# Side-chain preferences of a minibinder against a plant 3'-5' exonuclease domain protein

The target is a 3'-5' exonuclease domain-containing protein from flowering plants (Mesangiospermae); the sequence used may represent a single domain.

Target sequence: MSTSSTLTYNSFEKQVYDVTFNNNDHITTTVTNVAYVAEQWISEVKYVHHHRLHKLIVGLDIEWRPNNRFHPNNPVAILQVCVGRRCLIFQIHYFVGGLPECLEDFLKEESYKFVGVGIEKDIIKLEEDLNMTVSKAYELGDLAEGRYNEKWLKNVGLKGLAKQVLGIELEKPKHISRSNWAVRYLSYEQVEYATVDAFVSFEIGRILFLD

The site consists largely of loops, bordered by short stretches of helix. The binder, a 74-residue miniprotein, meets it with two helices.

Starting binder: MKRRLERLKRALKRFIKYVKEFEKFLIIAKEAKGKESESDKKIRESQFSFDVERLEISYLSFLIALIKFIKELQ

Predicted complex (target, then binder):
Amino acid sequence: MSTSSTLTYNSFEKQVYDVTFNNNDHITTTVTNVAYVAEQWISEVKYVHHHRLHKLIVGLDIEWRPNNRFHPNNPVAILQVCVGRRCLIFQIHYFVGGLPECLEDFLKEESYKFVGVGIEKDIIKLEEDLNMTVSKAYELGDLAEGRYNEKWLKNVGLKGLAKQVLGIELEKPKHISRSNWAVRYLSYEQVEYATVDAFVSFEIGRILFLD
Amino acid sequence: MKRRLERLKRALKRFIKYVKEFEKFLIIAKEAKGKESESDKKIRESQFSFDVERLEISYLSFLIALIKFIKELQ
Repeated sequence: MSTSSTLTYNSFEKQVYDVTFNNNDHITTTVTNVAYVAEQWISEVKYVHHHRLHKLIVGLDIEWRPNNRFHPNNPVAILQVCVGRRCLIFQIHYFVGGLPECLEDFLKEESYKFVGVGIEKDIIKLEEDLNMTVSKAYELGDLAEGRYNEKWLKNVGLKGLAKQVLGIELEKPKHISRSNWAVRYLSYEQVEYATVDAFVSFEIGRILFLD
Repeated sequence: MKRRLERLKRALKRFIKYVKEFEKFLIIAKEAKGKESESDKKIRESQFSFDVERLEISYLSFLIALIKFIKELQ
């Protein structure tokens, strides 16, 4: 795996990481369960991307504690959103209030395009667990099929799309993907995994929406 | 006002959902106790701690949503 991370800021309210992906991409990832930190992150994104807010592309993903025989339907534990080289990991499990109003408003913004693989299932889980709505969501497999006129692209998953659209062999280790995402402090590997999934979704979506 | 009431309703719905899910967990856990593998015992104990924490946070979330709604009426 060619992903690494460095913790660059640490407080009770947030942790900030520099995530290096595939030697070329440096993603700044903020991990928080605090509403005003999410507000600040959103404000920074809107400032940096002010000239494209009418068509903003957002990589979206979620993770939760693995289901088991004692609890077959664990609720969403984290939400990732990625715009450009900025990623937010919001720790829903530890937020008093479900989601902060700023994130609710962000997800409901009709001018933003939310992209991911399996995004319909993610939106259903967000609705069921948090009564949240995501306004404009796009399945990356469908976009790729349409862009390249290749039916098989609908079902290759994020790893397959990363290979076909980005030329990258994406590693998705099962011991991380099936880890406990509801921990108070995410491991370096969890931050790397969650960041890369959201960023790769963003980058594929960005390319697929280019004419 | 309307937004505060809607958030209060959602917080209550989540708390009630988690109470119901905790009841289901307790039934399953009771039936498994004494019959489970050591691996299942660790999963059960970990899930119990998680479910209790989730109940506590959702109850607090409901109380805070209620307080905010009432303050907006004043």

On the target, one loop presents Arg65, Asn68, Phe70 and His71. Nearby lie His93, Tyr94 and Val96, followed by an acidic patch of Glu101, Glu104 and Asp105. Asp129, Asn131 and Ala182 complete the main features.

Every structure and effect described here comes from computation, not measurement. Each design is built on the current lead, initially the starting binder, and compared with it.

## 1. Positions 18, 28 and 32

The first design makes three mutations in the binder's first helix: threonine in place of Tyr18, leucine in place of Ile28 and valine in place of Ala32. Tyr18 rests against target Pro75, while the other two lie against target Phe70.

The variant and the current lead are predicted to bind about equally, so the mutations are not kept. Leu28 and Val32 still meet Phe70, but Thr18 has no lasting contact and binder Asp40 loses touch with Phe70. The aromatic ring apparently accepts different aliphatic neighbours, although opposing effects could cancel within the set.

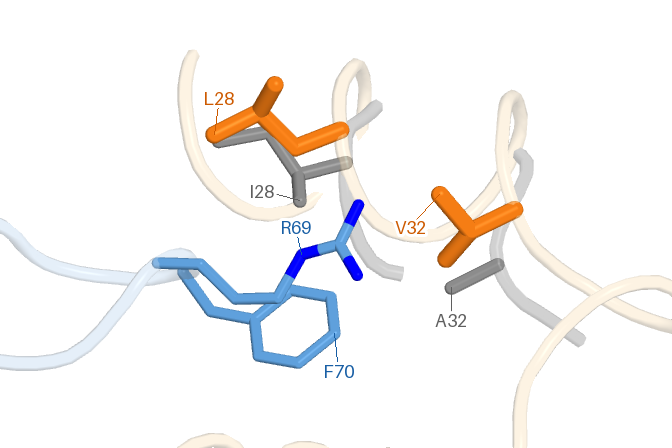
Leucine in place of Ile28 and valine in place of Ala32 near target Arg69 and Phe70, with old side chains gray, new ones orange and target residues blue. Dashes in these pictures mark polar contacts in a single prediction; the text goes by what most predictions agree on, which may be fewer bonds.

## 2. Position 47

This design has threonine in place of Gln47, in the binder's second helix. The glutamine hydrogen-bonds to target Arg65, Asn68 and Asn74 and leans on His71.

In terms of predicted binding, the mutation is neither a gain nor a loss, and the lead stands. Thr47 keeps the bonds to Arg65 and Asn68, gives up Asn74, and touches Phe70 and His71. Binder Phe50 and Asp51 now reach His71, Asp51 through a hydrogen bond, while binder Arg14 and Lys17 lose contacts with target residues 128 to 130. These changes may offset one another.

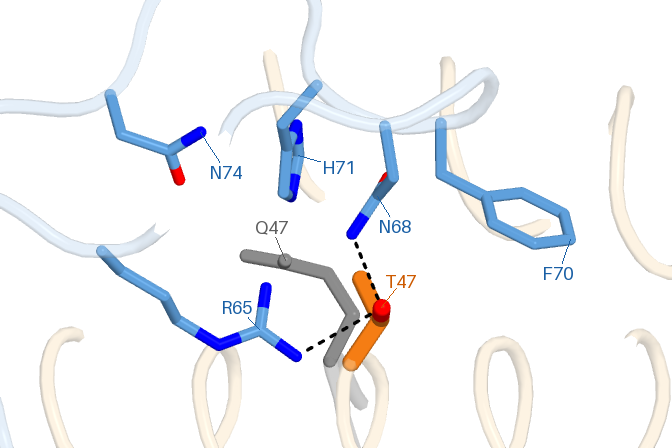
Threonine in place of Gln47, with target Arg65, Asn68, Phe70, His71 and Asn74.

## 3. Position 14

Here the first helix carries phenylalanine in place of Arg14, which hydrogen-bonds to the backbone of target Gly97 and lies along Leu130.

The mutation seems to leave predicted affinity essentially intact and is not adopted. Phe14 settles against target Asp129, Leu130 and Asn131. Broader packing may compensate for the missing hydrogen bond, or the position may simply contribute little.

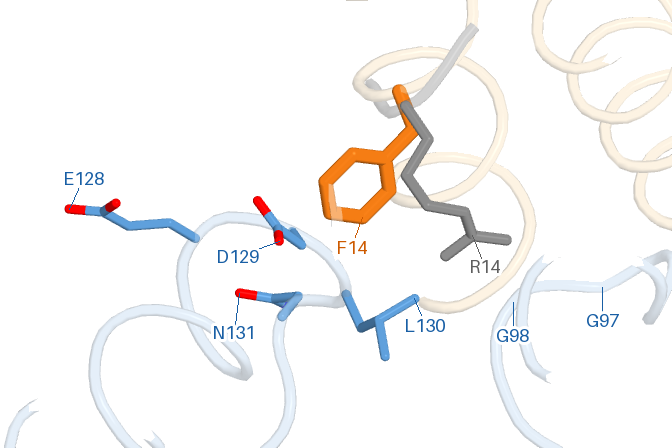
Phenylalanine in place of Arg14, beside target Gly97, Gly98 and Glu128 through Asn131.

## 4. Position 47

The next design puts tryptophan in place of binder Gln47, the hydrogen-bonding partner of target Arg65, Asn68 and Asn74.

In the model, this renders the binder less sticky toward the target, and Gln47 stays. Trp47 covers those three residues and His71 but hydrogen-bonds to none. Binder Asp51 gains a bond to His71, while binder Phe25 shifts from Phe70 to His71 and Ala32 loses Phe70. The bulky ring probably leaves polar groups unsatisfied and disturbs the fit around the loop.

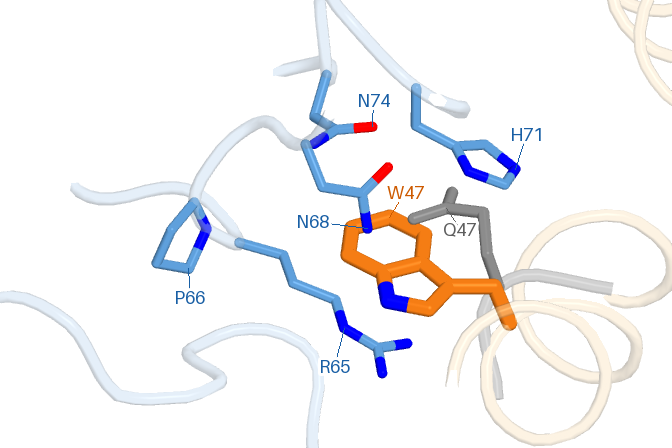
Tryptophan in place of Gln47, among target Arg65, Pro66, Asn68, His71 and Asn74.

## 5. Position 53

This design uses aspartate in place of Glu53 in the binder's second helix. The glutamate hydrogen-bonds to target His93 and rests on Tyr94.

When the mutation is modelled, the complex is largely unaffected, and the lead is unchanged. Asp53, one methylene shorter, makes no persistent contact with the target. The glutamate's interactions therefore appear dispensable in this background.

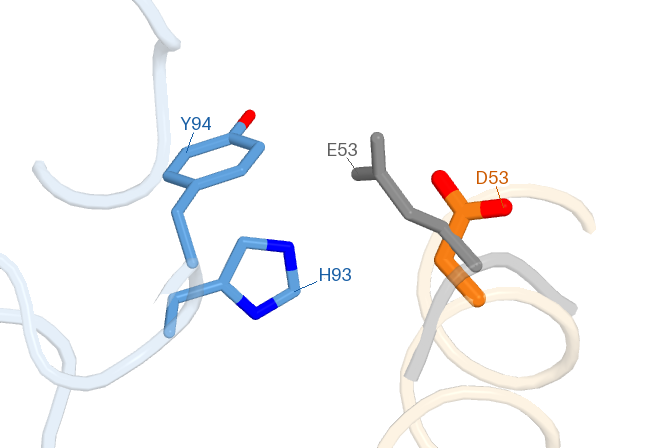
Aspartate in place of Glu53, with target His93 and Tyr94.

## 6. Position 50

The second helix now carries tyrosine in place of Phe50, whose ring sits against target Arg65, His93 and Ala182.

The variant is predicted to bind more tightly and becomes the current lead. Tyr50 keeps the same three neighbours; binder Ile57 gains contact with His93, and binder Arg14 loses Leu130. A hydroxyl may suit these partly polar surroundings, but no new hydrogen bond appears, so the contacts do not fully explain the gain.

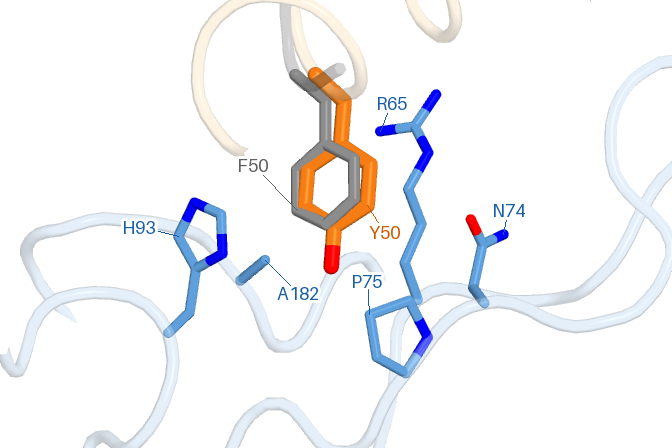
Tyrosine in place of Phe50, surrounded by target Arg65, Asn74, Pro75, His93 and Ala182.

## 7. Position 47

Threonine in place of Gln47 is now tested in the binder carrying Tyr50. Here too the glutamine bonds to target Arg65, Asn68 and Asn74 and touches His71.

For predicted binding, the mutation is an improvement, and it joins Tyr50 in the lead. Thr47 hydrogen-bonds only to Asn68 and nestles against Phe70. Binder Tyr50 and Asp51 engage His71, and binder Glu36 forms a salt bridge with target Arg69, while binder Lys17 and Ala32 lose contacts.

The smaller side chain may let its neighbours close around His71. Because the same mutation is neutral alongside Phe50, its benefit appears to depend on the tyrosine one helical turn away.

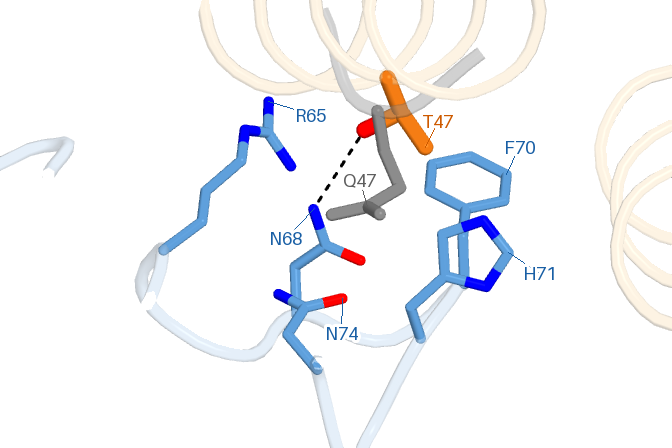
Threonine in place of Gln47 in the Tyr50 binder, with target Arg65, Asn68, Phe70, His71 and Asn74.

## 8. Positions 10, 24 and 32

This design combines asparagine in place of Arg10, asparagine in place of Lys24 and valine in place of Ala32, all in the binder's first helix. Arg10 forms a salt bridge with target Glu104 and bonds to the backbone of Leu130 and Asn131. Lys24 has no regular partner, and Ala32 only grazes target Arg69.

Together the mutations seem to enhance predicted affinity, and all three enter the lead. Asn10 hydrogen-bonds to Asn131 and sits against it, Asn24 brushes Phe70, and Val32 remains marginal. The salt bridges made by binder Arg10 and Glu36 both disappear. A compact amide may suit Asn131, but the contacts give no clear explanation, and no single mutation can be credited.

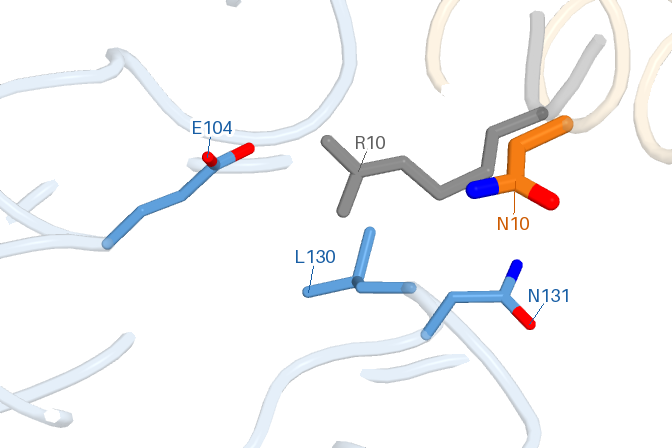
Asparagine in place of Arg10, with target Glu104, Leu130 and Asn131.

## 9. Position 46

The binder's second helix receives aspartate in place of Ser46, which hydrogen-bonds to target Arg65.

The modelled binder is no more or less sticky toward the target, and Ser46 is retained. Despite the complementary charge, Asp46 makes only glancing contact with Arg65. The geometry may not permit a salt bridge, and the serine's bond appears to matter little.

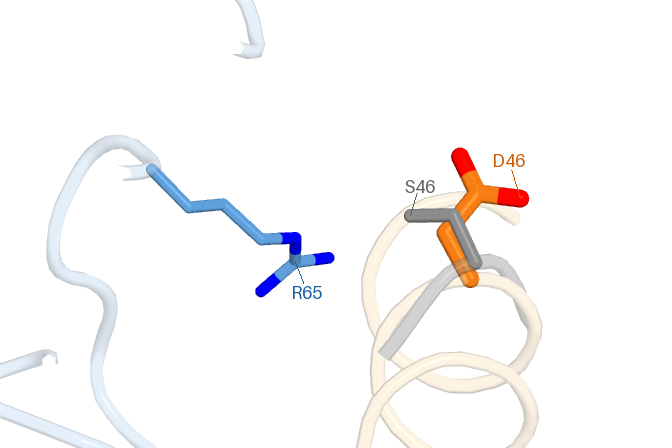
Aspartate in place of Ser46, near target Arg65.

## 10. Positions 3, 50 and 61

This binder has lysine in place of Arg3, glutamate in place of Tyr50 and isoleucine in place of Ser61. Arg3 forms salt bridges with target Glu101, Glu104 and Asp105. Tyr50 by now touches target Arg65, His71, Asn74, His93 and Ala182. Ser61 meets target Val96 and bonds to the backbone of Gly97.

With these mutations modelled, the complex is strongly destabilized, and the design is dropped. The binder finds no reliable placement, so new contacts cannot be described. Loss of the well-surrounded aromatic ring is a plausible cause. However, lysine also offers fewer hydrogen-bond donors than arginine, and isoleucine lacks serine's hydroxyl, so any of the three may contribute.

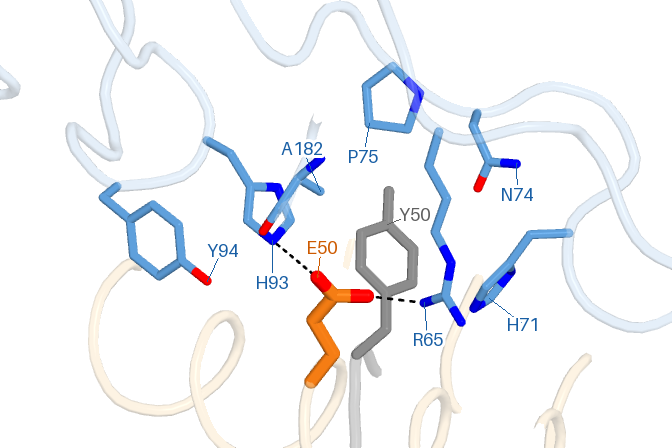
Glutamate in place of Tyr50, with target Arg65, His71, Asn74, Pro75, His93, Tyr94 and Ala182.

## 11. Position 21

This design has aspartate in place of Glu21, a residue of the binder's first helix that just reaches target His71.

The variant and the lead are expected to bind about the same, so Glu21 remains. Asp21 touches His71 just as lightly. With the charge conserved and the contact peripheral, side-chain length probably has little influence.

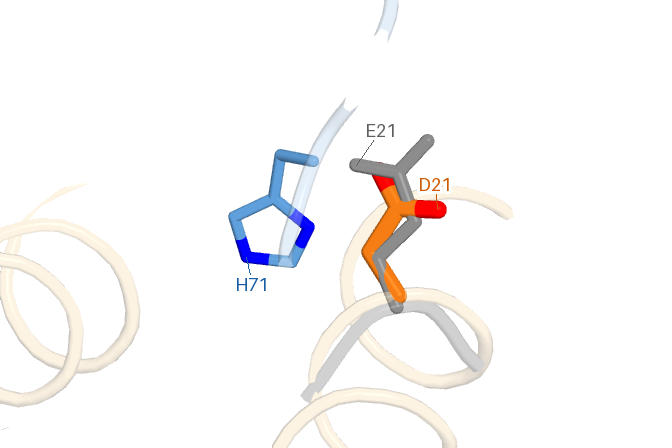
Aspartate in place of Glu21, near target His71.

## 12. Position 6

Arginine in place of Glu6 reverses a charge in the binder's first helix. The glutamate has no sustained contact with the target.

Predicted binding neither advances nor falls back, and the mutation is set aside. Arg6 skims target Glu104 and Asn131, while binder Arg7 loses its salt bridge to Glu101. Extra positive charge may add little where binder Arg3, Arg4 and Arg7 already face the acidic patch.

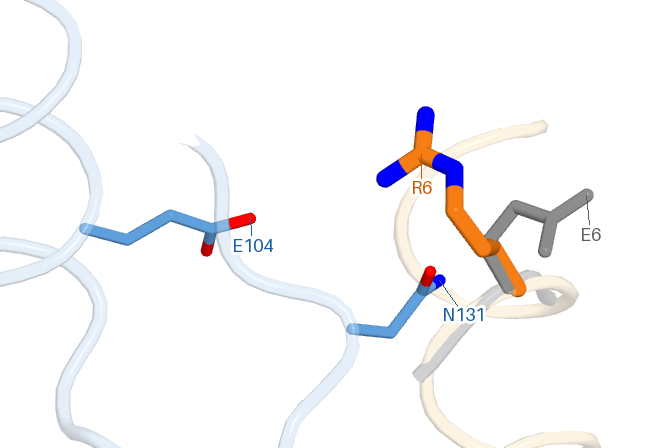
Arginine in place of Glu6, with target Glu104 and Asn131.

## 13. Position 25

The first helix here carries tyrosine in place of Phe25, which lies against target Phe70.

Computed affinity seems essentially unchanged, and the lead keeps Phe25. Tyr25 maintains the contact with Phe70, suggesting that either ring serves and the hydroxyl adds little. Elsewhere, binder Ile64 gains contact with target Gly97, while binder Arg7 loses its bond to Gly97 and Ser61 loses touch with Val96.

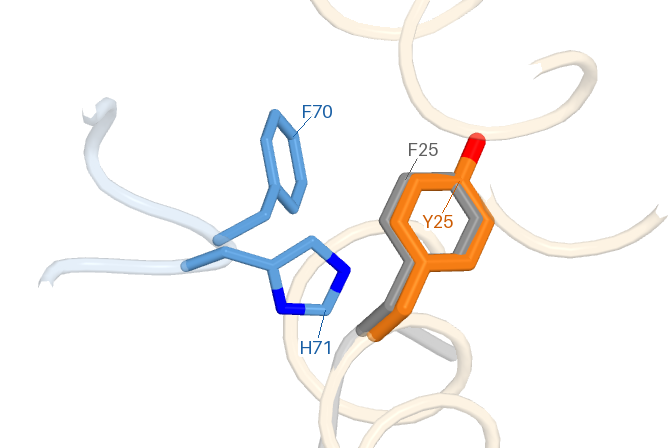
Tyrosine in place of Phe25, beside target Phe70 and His71.

## 14. Position 47

This design puts leucine in place of binder Thr47, which hydrogen-bonds to target Asn68 and rests on Phe70.

The mutation makes the binder far less sticky in the prediction, and Thr47 stays. Leu47 touches Asn68, Phe70 and His71, but its side chain cannot hydrogen-bond. Binder Ile43 also loses Asn68 and binder Arg54 its bond to His71, although binder Leu60 gains target Val96.

Glutamine and threonine both bond to Asn68, whereas tryptophan and leucine do not. This pattern suggests that the loop needs a polar partner here more than added hydrophobic surface.

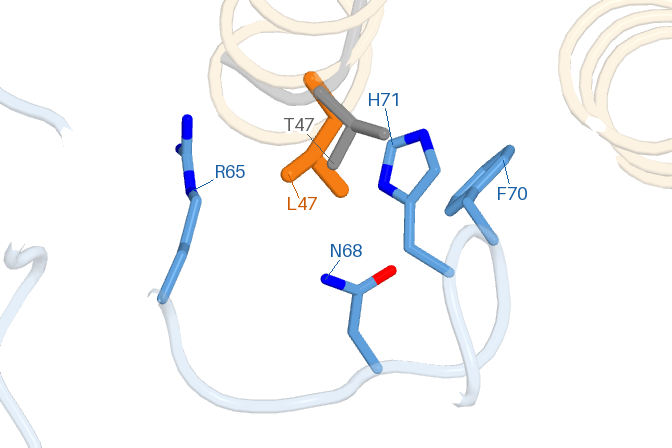
Leucine in place of Thr47, with target Arg65, Asn68, Phe70 and His71.

## 15. Positions 7, 46 and 57

This binder combines alanine in place of Arg7, alanine in place of Ser46 and phenylalanine in place of Ile57. Arg7 forms salt bridges with target Glu101 and Glu104 and bonds to the backbone of Gly97 and Leu99. Ser46 bonds to target Arg65, and Ile57 lies on target Tyr94 and Val96.

The modelled complex is greatly destabilized, and none of the mutations is kept. Ala7 has no stable contact, Ala46 scarcely reaches Arg65, and Phe57 retains Tyr94 and Val96. Loss of the arginine's network is a likely contributor, especially since Asp46 earlier gives up the Arg65 bond at no apparent cost. Crowding by Phe57 cannot be excluded.

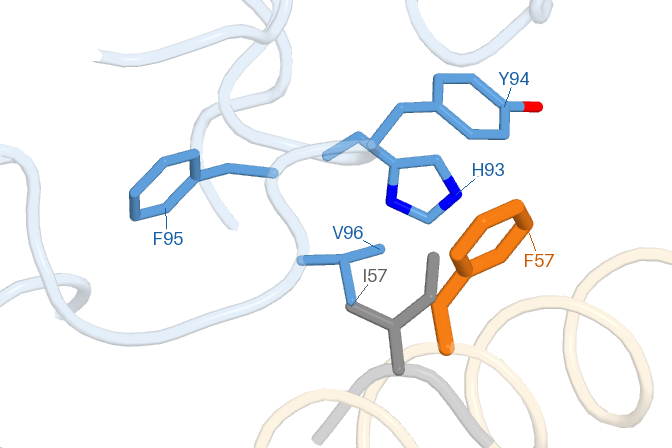
Phenylalanine in place of Ile57, against target His93, Tyr94, Phe95 and Val96.

## The final binder and what the target favors

The best binder overall is design 8, which differs from the start by Asn10, Asn24, Val32, Thr47 and Tyr50. It is predicted to bind far better than the starting binder, with a confidently modelled interface.

Final sequence: MKRRLERLKNALKRFIKYVKEFENFLIIAKEVKGKESESDKKIRESTFSYDVERLEISYLSFLIALIKFIKELQ

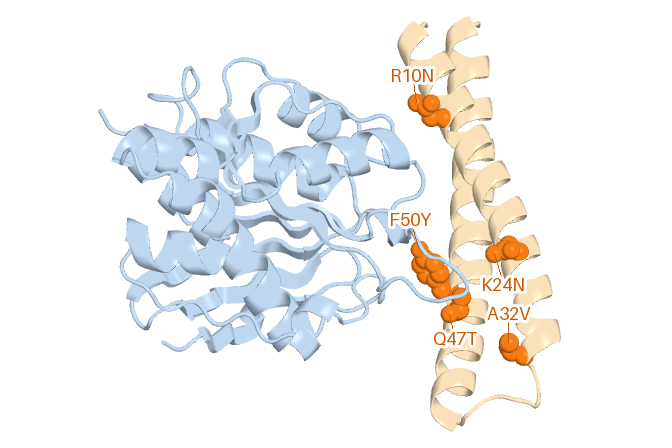
The final complex, with the target pale blue, the binder pale orange and side chains that differ from the start as orange spheres.

The clearest predicted preferences lie in the binder's second helix. Position 50 favors tyrosine, set among target Arg65, His71, Asn74, His93 and Ala182. Beside it, position 47 favors a small polar residue, threonine, that bonds to Asn68. Binder Asp51 and Arg54 supply hydrogen bonds to His71, and binder Ile57, Ser61 and Ile64 cover target Val96.

In the first helix, the models retain Arg3, Arg4 and Arg7 against the target's acidic patch, and Phe25 and Ile28 against target Phe70. Asn10, Asn24 and Val32 are favored only as a group. Positions 6, 14, 21, 25, 46 and 53 tolerate the single substitutions tested without predicted gain.

The predictions argue against large hydrophobic residues such as leucine or tryptophan at position 47. They also caution, on evidence from combined mutations only, against removing the ring at position 50 or the arginines at positions 3 and 7, and against enlarging positions 57 and 61.